Target, a ribosomal L7Ae/L30e/S12e/Gadd45 family protein from Nitrososphaerota (possibly one domain of it): MSKLLAKTLKDAVREKRLVTGARQVMNTAGDSSLVVLSDPNNVALSHKTSESAEKAKVPVMRYGGTSVALGKLCGLQFRVSALAIMGVDDSMVQSIIKENE

Starting binder, a nanobody (VHH): QVQLQESGGGLVQAGGSLRLSCAASGSPVSEFLVDWDRQAPGKQRELVATITTDGSTFYADSVKGRFTISRDNAKNTVYLQMNSLKPEDTAVYYCNALDFDPSGLLVDYWGQGTQVTVSS

Co-folded model of the target and the binder:
Amino acid sequence: MSKLLAKTLKDAVREKRLVTGARQVMNTAGDSSLVVLSDPNNVALSHKTSESAEKAKVPVMRYGGTSVALGKLCGLQFRVSALAIMGVDDSMVQSIIKENE
Amino acid sequence: QVQLQESGGGLVQAGGSLRLSCAASGSPVSEFLVDWDRQAPGKQRELVATITTDGSTFYADSVKGRFTISRDNAKNTVYLQMNSLKPEDTAVYYCNALDFDPSGLLVDYWGQGTQVTVSS
């Protein structure tokens, strides 16, 4: 489990630099530093979200836990299948992705 | 349980240096992601520097090239070396340690903070 991702999400929530939900993530992909997807077993909207981020050349990573767990990292009472984080330095983004592998 | 104690703050003239220490007890500090944050009066707390469990470091743009975060595992302490200090660096500096508990819940620990005041 990535401590750097967890820290980055906590900071982004506090600073209002987080967008959750596949549709909002697709709409903001070009302004995002990193897109995070939880459990992609469903499927069509997650796939479209990933494609939108890739087209905008925004890094996409898959969170290894459930959508419920990702929601909890964000301090939310509901599951999160997709989120976008803004305002994260490129070197930190790459370290988050690397730590998650 | 981890306890964190900051020290090394004080009053310094612009252009000067200070080294802050964050001494950990209860667990090896190397097991945590450790931040230095700061909060000036009337301002939101902001991230200053991060050191990861593998030793990678990250800095806010406002301090890059002037501040260095480091870790000494033998002393169970994380440091923030602050050089070329400016009046805008005046703040209370906090260290923060992040981990997950055995059930996967995010747990963080904070020190009480140490005041840094940079006079012009």

The site lay at the two ends of the target sequence. Helices supplied K3, L4, A6, K7, K10, D11 and R14 near the N-terminus and S91, M92, S95 and E99 near the C-terminus, while M1, S2 and D89 sat in loops. Residues are numbered sequentially along each chain, not by an antibody scheme.

All structures and outcomes here are computed predictions, and none was measured in an experiment. The starting nanobody could not be placed reliably on the target, and it served as the best design so far until a mutant outranked it.

## Mutant 1: positions 32, 33 and 104

Combining F32->Y and L33->Q in the binder's CDR1 with G104->S in CDR3 gave a mutant that ranked worse than the start. Each swap added a polar group, but the binding mode stayed uncertain, so no contact could explain the result.

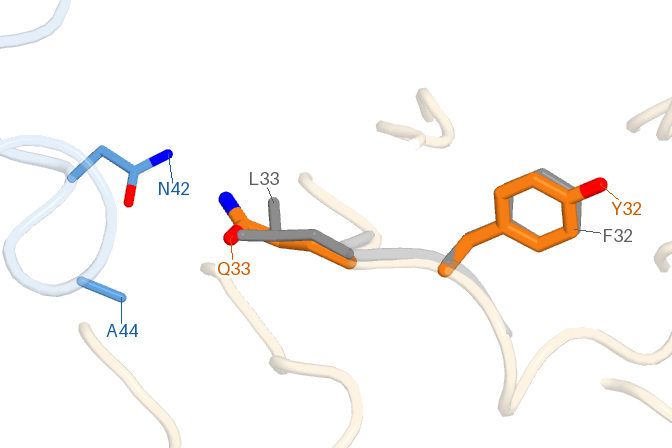
L33->Q and F32->Y near target N42 and A44, with the old binder laid onto the new pose, old side chains in gray, new ones in orange and target residues in blue. Each close-up shows one of several predicted models, with close polar atoms joined by dashes; some don't hold up in repeat predictions, and the text doesn't count them.

## Mutant 2: positions 32, 53 and 58

With F32->L in CDR1 and T53->S and F58->Y in CDR2, predicted affinity was lower. The swaps removed a ring, trimmed a methyl group and added a hydroxyl, respectively. No trustworthy pose emerged, and their effects could not be separated.

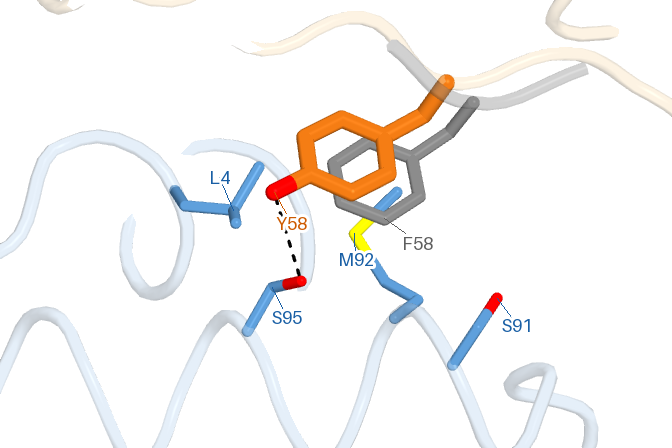
F58->Y with target L4, S91, M92 and S95.

## Mutant 3: position 98

L98->E, in CDR3, reduced predicted binding. An acid might seem a natural partner for a lysine-rich site, but this one produced no well-defined interface.

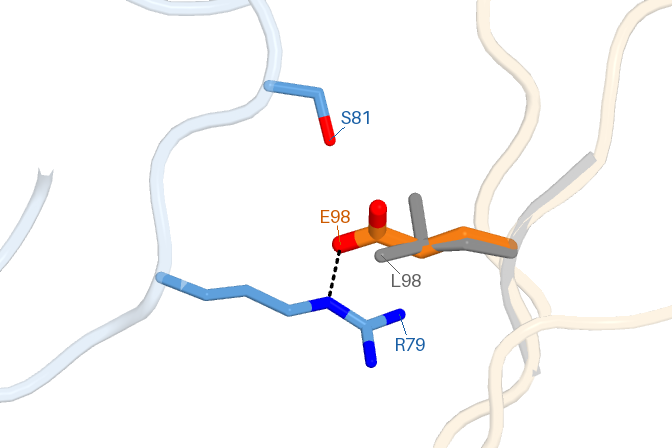
L98->E near target R79 and S81, with the old binder laid onto the new pose.

## Mutant 4: position 58

On its own, F58->Y underperformed the start in silico. The added hydroxyl was therefore unfavorable even without the other swaps of mutant 2, though the placement was too uncertain to show why.

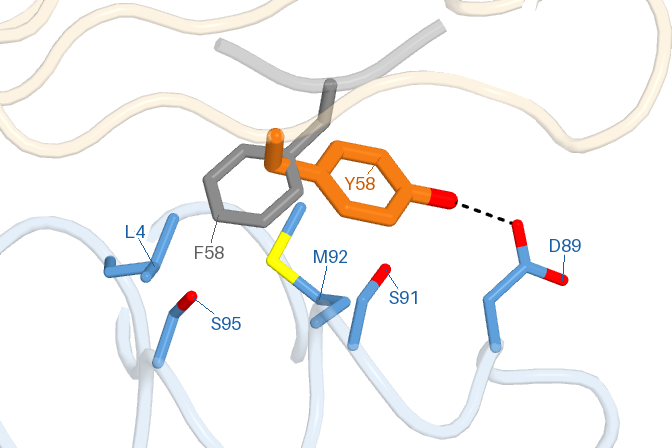
F58->Y with target L4, D89, S91, M92 and S95.

## Mutant 5: position 99

Predicted affinity decreased with D99->Y. This CDR3 swap traded a small, negatively charged side chain for a large neutral ring, and the binder still lacked a settled position.

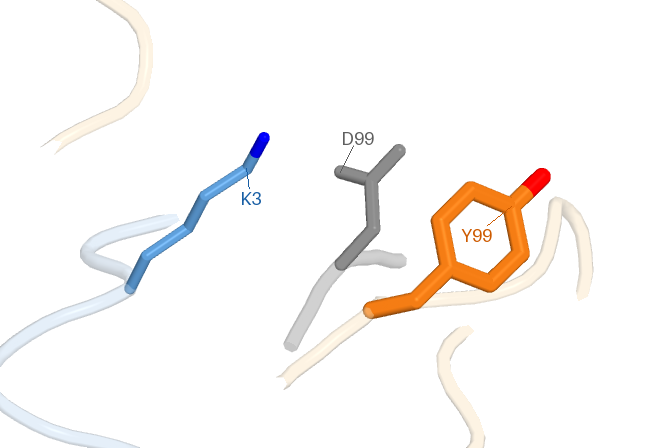
D99->Y with target K3.

## Mutant 6: position 104

The CDR3 swap G104->P ranked worse. Proline restricts a backbone that glycine leaves flexible, so it may have excluded a useful loop shape, but there were no dependable contacts to check this against.

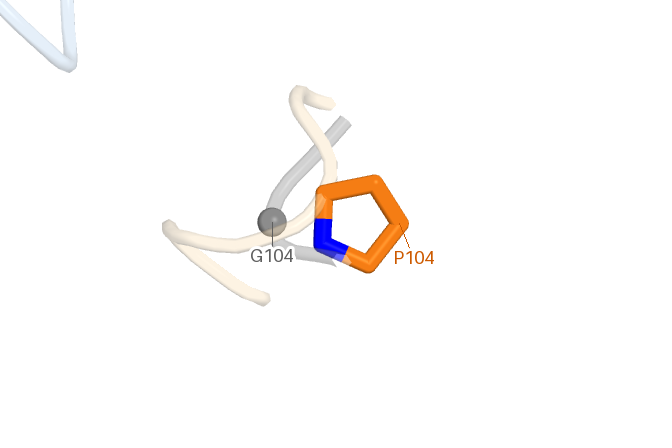
G104->P, with the old binder laid onto the new pose and no target residue close enough to draw.

## Mutant 7: positions 33 and 58

Together, L33->P and F58->I lowered predicted affinity. One constrained the CDR1 backbone and the other replaced a flat CDR2 ring with a branched side chain. The complex remained ill-defined, and neither swap could be singled out.

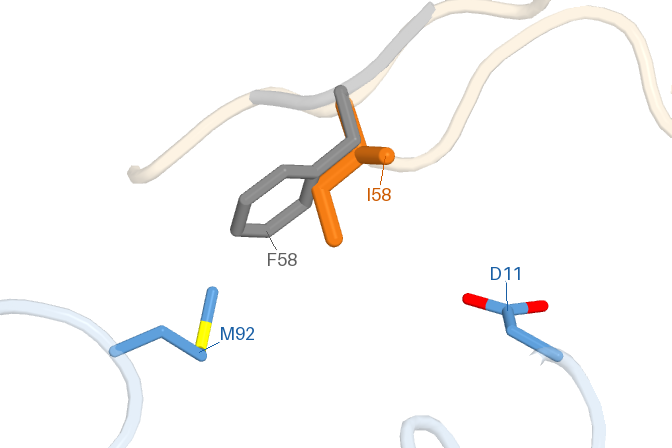
F58->I near target D11 and M92, with the old binder laid onto the new pose.

## Mutant 8: position 32

F32->L alone also ranked worse than the start. Leucine kept this CDR1 position hydrophobic while giving up the ring, and no credible binding mode was available to explain the drop.

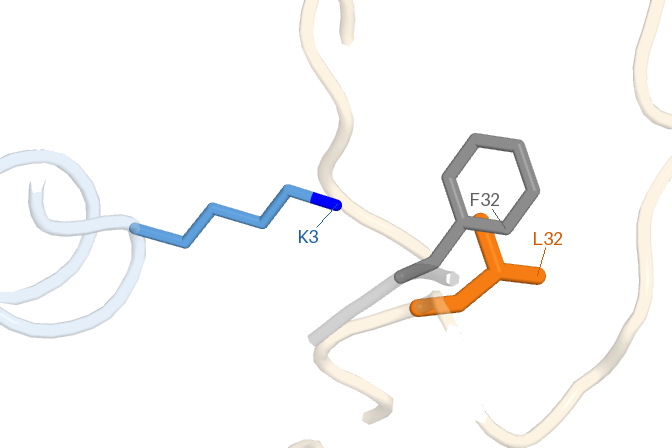
F32->L with target K3.

## Mutant 9: position 98

L98->Y improved predicted binding, and this mutant became the best design so far. The nanobody now had a well-defined place on the target, with its Y98 lying against target K7 and hydrogen-bonding to it.

Lysine has a long hydrocarbon stem beneath its charged tip. Tyrosine can cover the stem with its ring and offer a hydroxyl to polar groups, a combination that leucine and glutamate lack and that probably helped here.

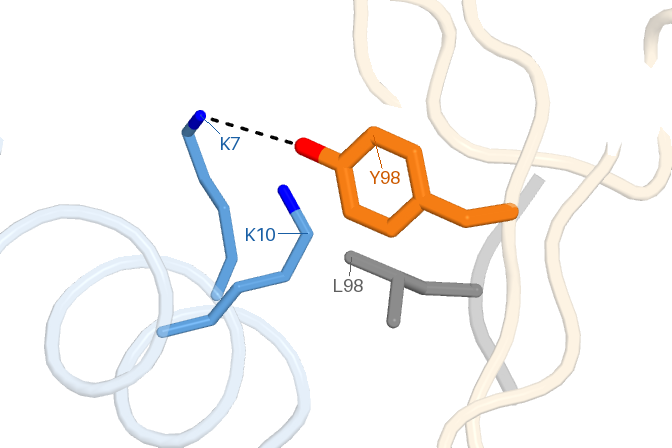
L98->Y with target K7 and K10.

## Mutant 10: positions 33, 52 and 99

Adding L33->V, T52->E and D99->S to mutant 9 made predicted affinity far lower. Beforehand, binder L33 had rested on target K7, T52 in CDR2 had grazed L4, and D99 had packed against K3 and formed a salt bridge with it. Afterwards, the binding mode was no longer clear.

Serine could not keep the salt bridge, valine had less reach, and glutamate put a charge where threonine had met a hydrophobic residue. Any of these could have contributed.

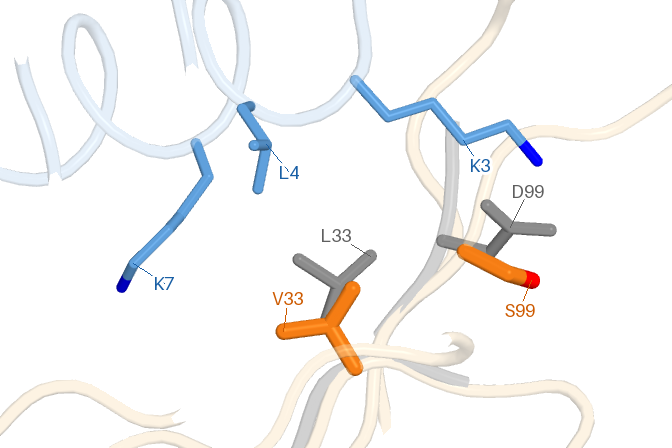
L33->V and D99->S near target K3, L4 and K7, with the mutant laid onto the earlier design's pose.

## Mutant 11: positions 32 and 98

The pair F32->L and Y98->T ranked far worse than mutant 9, and the defined pose was lost. Binder F32 had made no lasting contact with the target, whereas Y98 had both packed on and hydrogen-bonded to K7. Threonine kept a hydroxyl but lacked the ring and its reach, making it the likelier cause. Still, F32->L had been unfavorable alone and may have shared the cost.

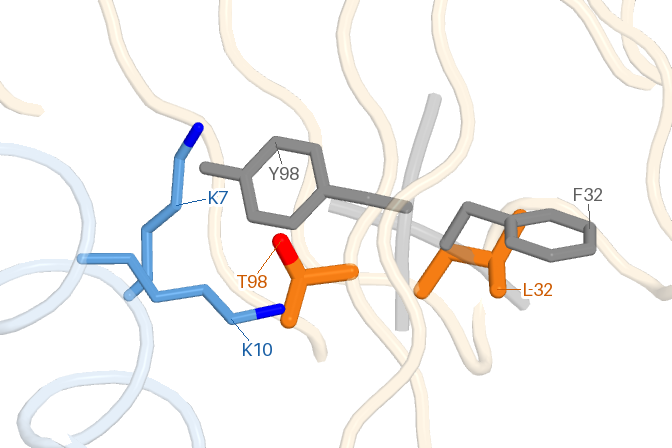
Y98->T and F32->L with target K7 and K10.

## Mutant 12: position 31

Predicted affinity increased with E31->K in CDR1, which was carried forward alongside Y98. Binder E31 had had no stable partner, while K31 made a backbone hydrogen bond to target K3.

The whole pose shifted. Binder L33 and F58 gained packing on target L4, while D54 came close to the similarly charged E99. Binder D37 lost a salt bridge with R14, and T50 lost its packing and hydrogen bond with K7. Adding a lysine beside a target lysine offers no obvious attraction, so the benefit may have come from the repositioning.

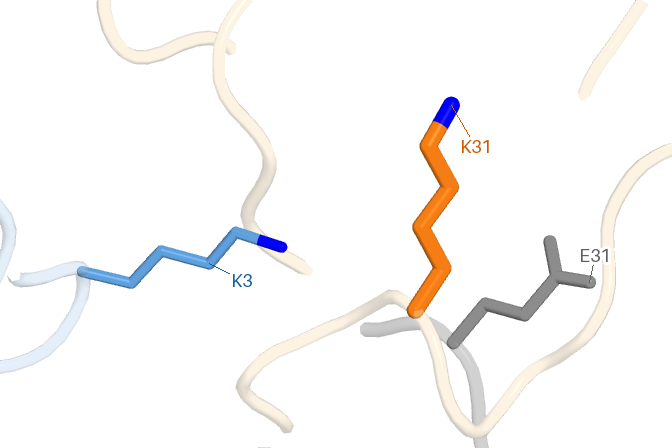
E31->K with target K3.

## Mutant 13: position 98

The reversion Y98->L underperformed mutant 12 in silico. Leucine packed on target K7, as tyrosine did in this pose, and binder D35, L47 and T50 closed in on that lysine too. However, binder F100 lost its contact with S2, and L106 lost its contact with K7. This suggested that the tyrosine also helped seat the rest of CDR3.

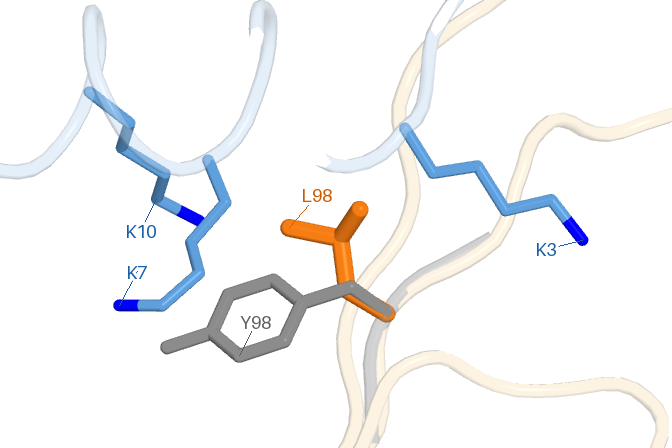
Y98->L with target K3, K7 and K10.

## Mutant 14: positions 103 and 106

Predicted binding was sharply reduced by S103->E with L106->I, both in CDR3. The glutamate only brushed target K72, as serine had, and formed no salt bridge. Binder L106 had covered A6 and K7, whereas I106 covered A6 and K10 and made a backbone hydrogen bond to K10.

Elsewhere, binder D35 gained packing on K7, Y98 a hydrogen bond to D11, and Y59 a backbone hydrogen bond to S91, while D54 moved away from E99. The K31 bond to K3 and the F58 contact with S91 disappeared. This mixed exchange did not clearly account for so large a drop, and mutant 12 was retained.

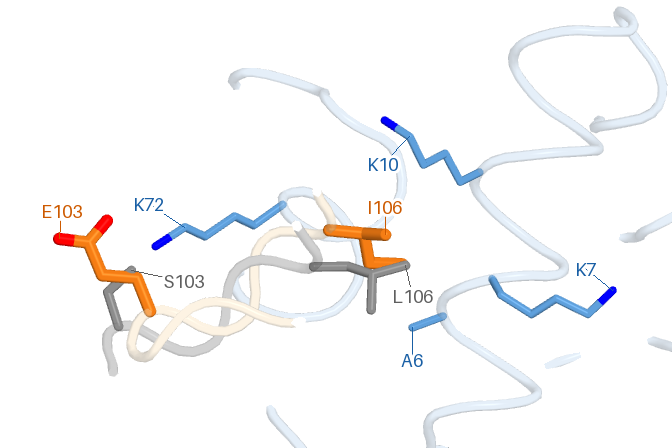
L106->I and S103->E with target A6, K7, K10 and K72.

## Mutant 15: position 33

Made alone in mutant 12, L33->I ranked far worse. Binder L33 had nestled against target K3, L4 and K7, but with isoleucine the nanobody could not be placed with confidence. Isoleucine is the same size as leucine but branches closer to the backbone, and that shape apparently did not suit this version of the interface.

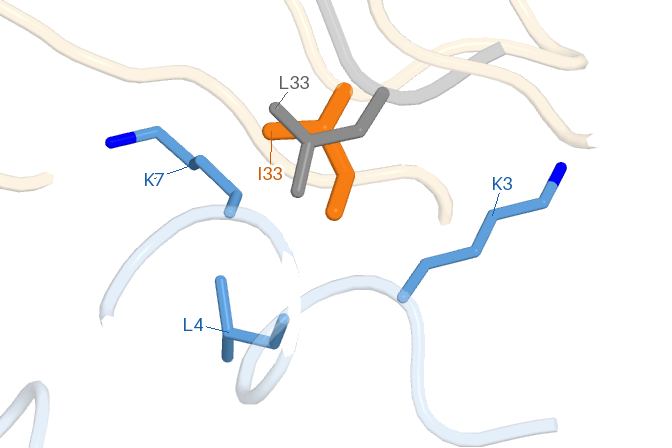
L33->I with target K3, L4 and K7.

## Mutant 16: positions 53 and 54

The CDR2 pair T53->D and D54->R outperformed mutant 12 in silico and became the best design so far. Binder T53 had only skimmed target K3, while D53 packed against it and formed a salt bridge, though it also lay near the acidic E99. At position 54, an aspartate close to E99 gave way to an arginine that packed on E99 and hydrogen-bonded to its backbone.

Binder T52 and S56 gained hydrogen bonds to E99, T52 also packed on it, and D35 moved clear of target D11. The F58 contact with S91 and a salt bridge from binder D108 to K10 were lost. Better charge matching plausibly drove the gain, though neither swap was tested alone.

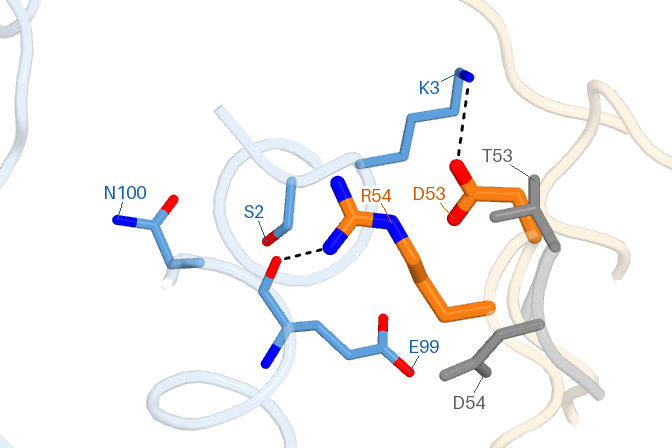
T53->D and D54->R with target S2, K3, E99 and N100.

## Mutant 17: positions 33, 34 and 56

Predicted affinity was higher when L33->I and V34->I in CDR1 and S56->N in CDR2 were added to mutant 16, and all three were kept. Binder I33 packed on target K3, L4 and K7, just as leucine had. Position 34 had no consistent target contact before or after, and N56 only lightly touched S95 and E99, giving up the serine's hydrogen bond to E99.

Around them, binder R54 formed a salt bridge with E99, F58 regained S91, and D53 drew away from E99. Binder T52 lost its hold on E99, and D35 again approached D11. The swap that had been so costly in mutant 15 was thus accommodated here, perhaps because neighboring I34 or the altered CDR2 adjusted the fit.

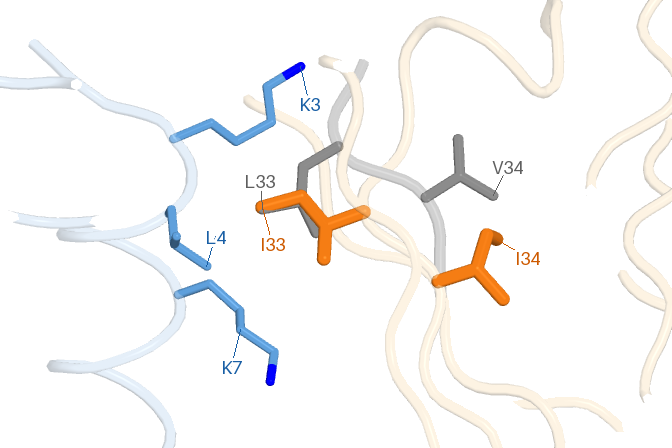
L33->I and V34->I with target K3, L4 and K7.

## Mutant 18: position 33

With I33->G, predicted affinity fell far below that of mutant 17. Glycine removed the side chain that had packed against target K3, L4 and K7, and the pose became unreliable. Lost hydrophobic contact, perhaps with a looser CDR1 backbone, was the likely reason.

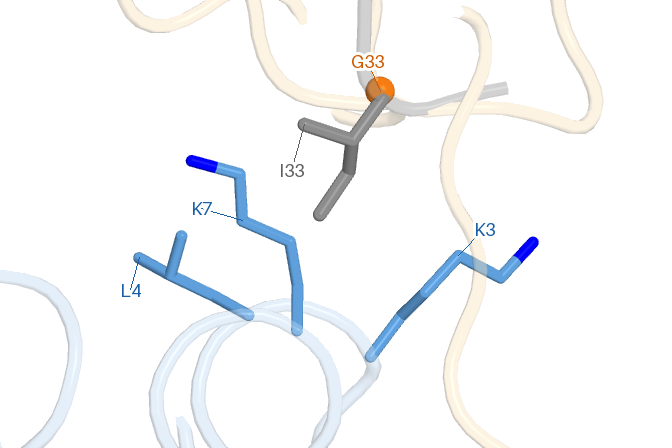
I33->G near target K3, L4 and K7, with the mutant laid onto the earlier design's pose.

## The overall best design

Mutant 17 was the best overall, ranking far better than the start, with a confidently modelled interface. It carried E31->K, L33->I, V34->I, T53->D, D54->R, S56->N and L98->Y.

Its sequence: QVQLQESGGGLVQAGGSLRLSCAASGSPVSKFIIDWDRQAPGKQRELVATITDRGNTFYADSVKGRFTISRDNAKNTVYLQMNSLKPEDTAVYYCNAYDFDPSGLLVDYWGQGTQVTVSS

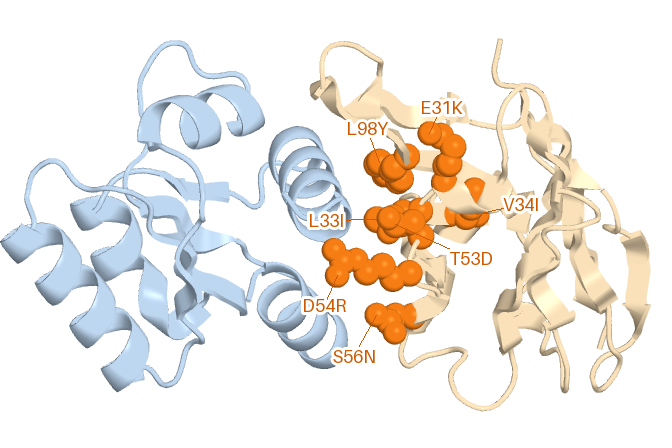
The whole final complex, with the target in pale blue, the binder in pale orange and side chains that differ from the start as orange spheres.

## What this target wants from a binder

The predictions favor hydrophobic cover along the target's N-terminal helix, including its lysine stems. Binder position 98 did best as tyrosine, which in the final model packed on K7, K10 and D11 and hydrogen-bonded to D11. Position 33 called for leucine or isoleucine against K3, L4 and K7, with the choice depending on its surroundings. Binder F100 covered M1, K3 and A6, and L106 covered A6, K7 and K10. Binder T52 rested on L4, K31 bonded to K3 through the backbone, and F58 lay on S91, M92 and S95 of the C-terminal helix.

Around that packing, the predictions favor complementary charges. Binder D99, D35 and D108 formed salt bridges with target K3, K7 and R14, respectively, and D53 packed on K3. Binder R54 and framework K64 paired with the acidic E99 and D89. Like charges remained where binder D35 neared D11 and D61 neared D89, but changing them was not tested.

The predictions argue against replacing Y98 with a smaller side chain or stripping position 33 to glycine. Less directly, they discourage removing the acid at 99 or the phenylalanines at 32 and 58, since those swaps were made in combinations or without a reliable pose. They also favor judging each swap in its own background, because even leucine to isoleucine was costly in one design and part of an improvement in another.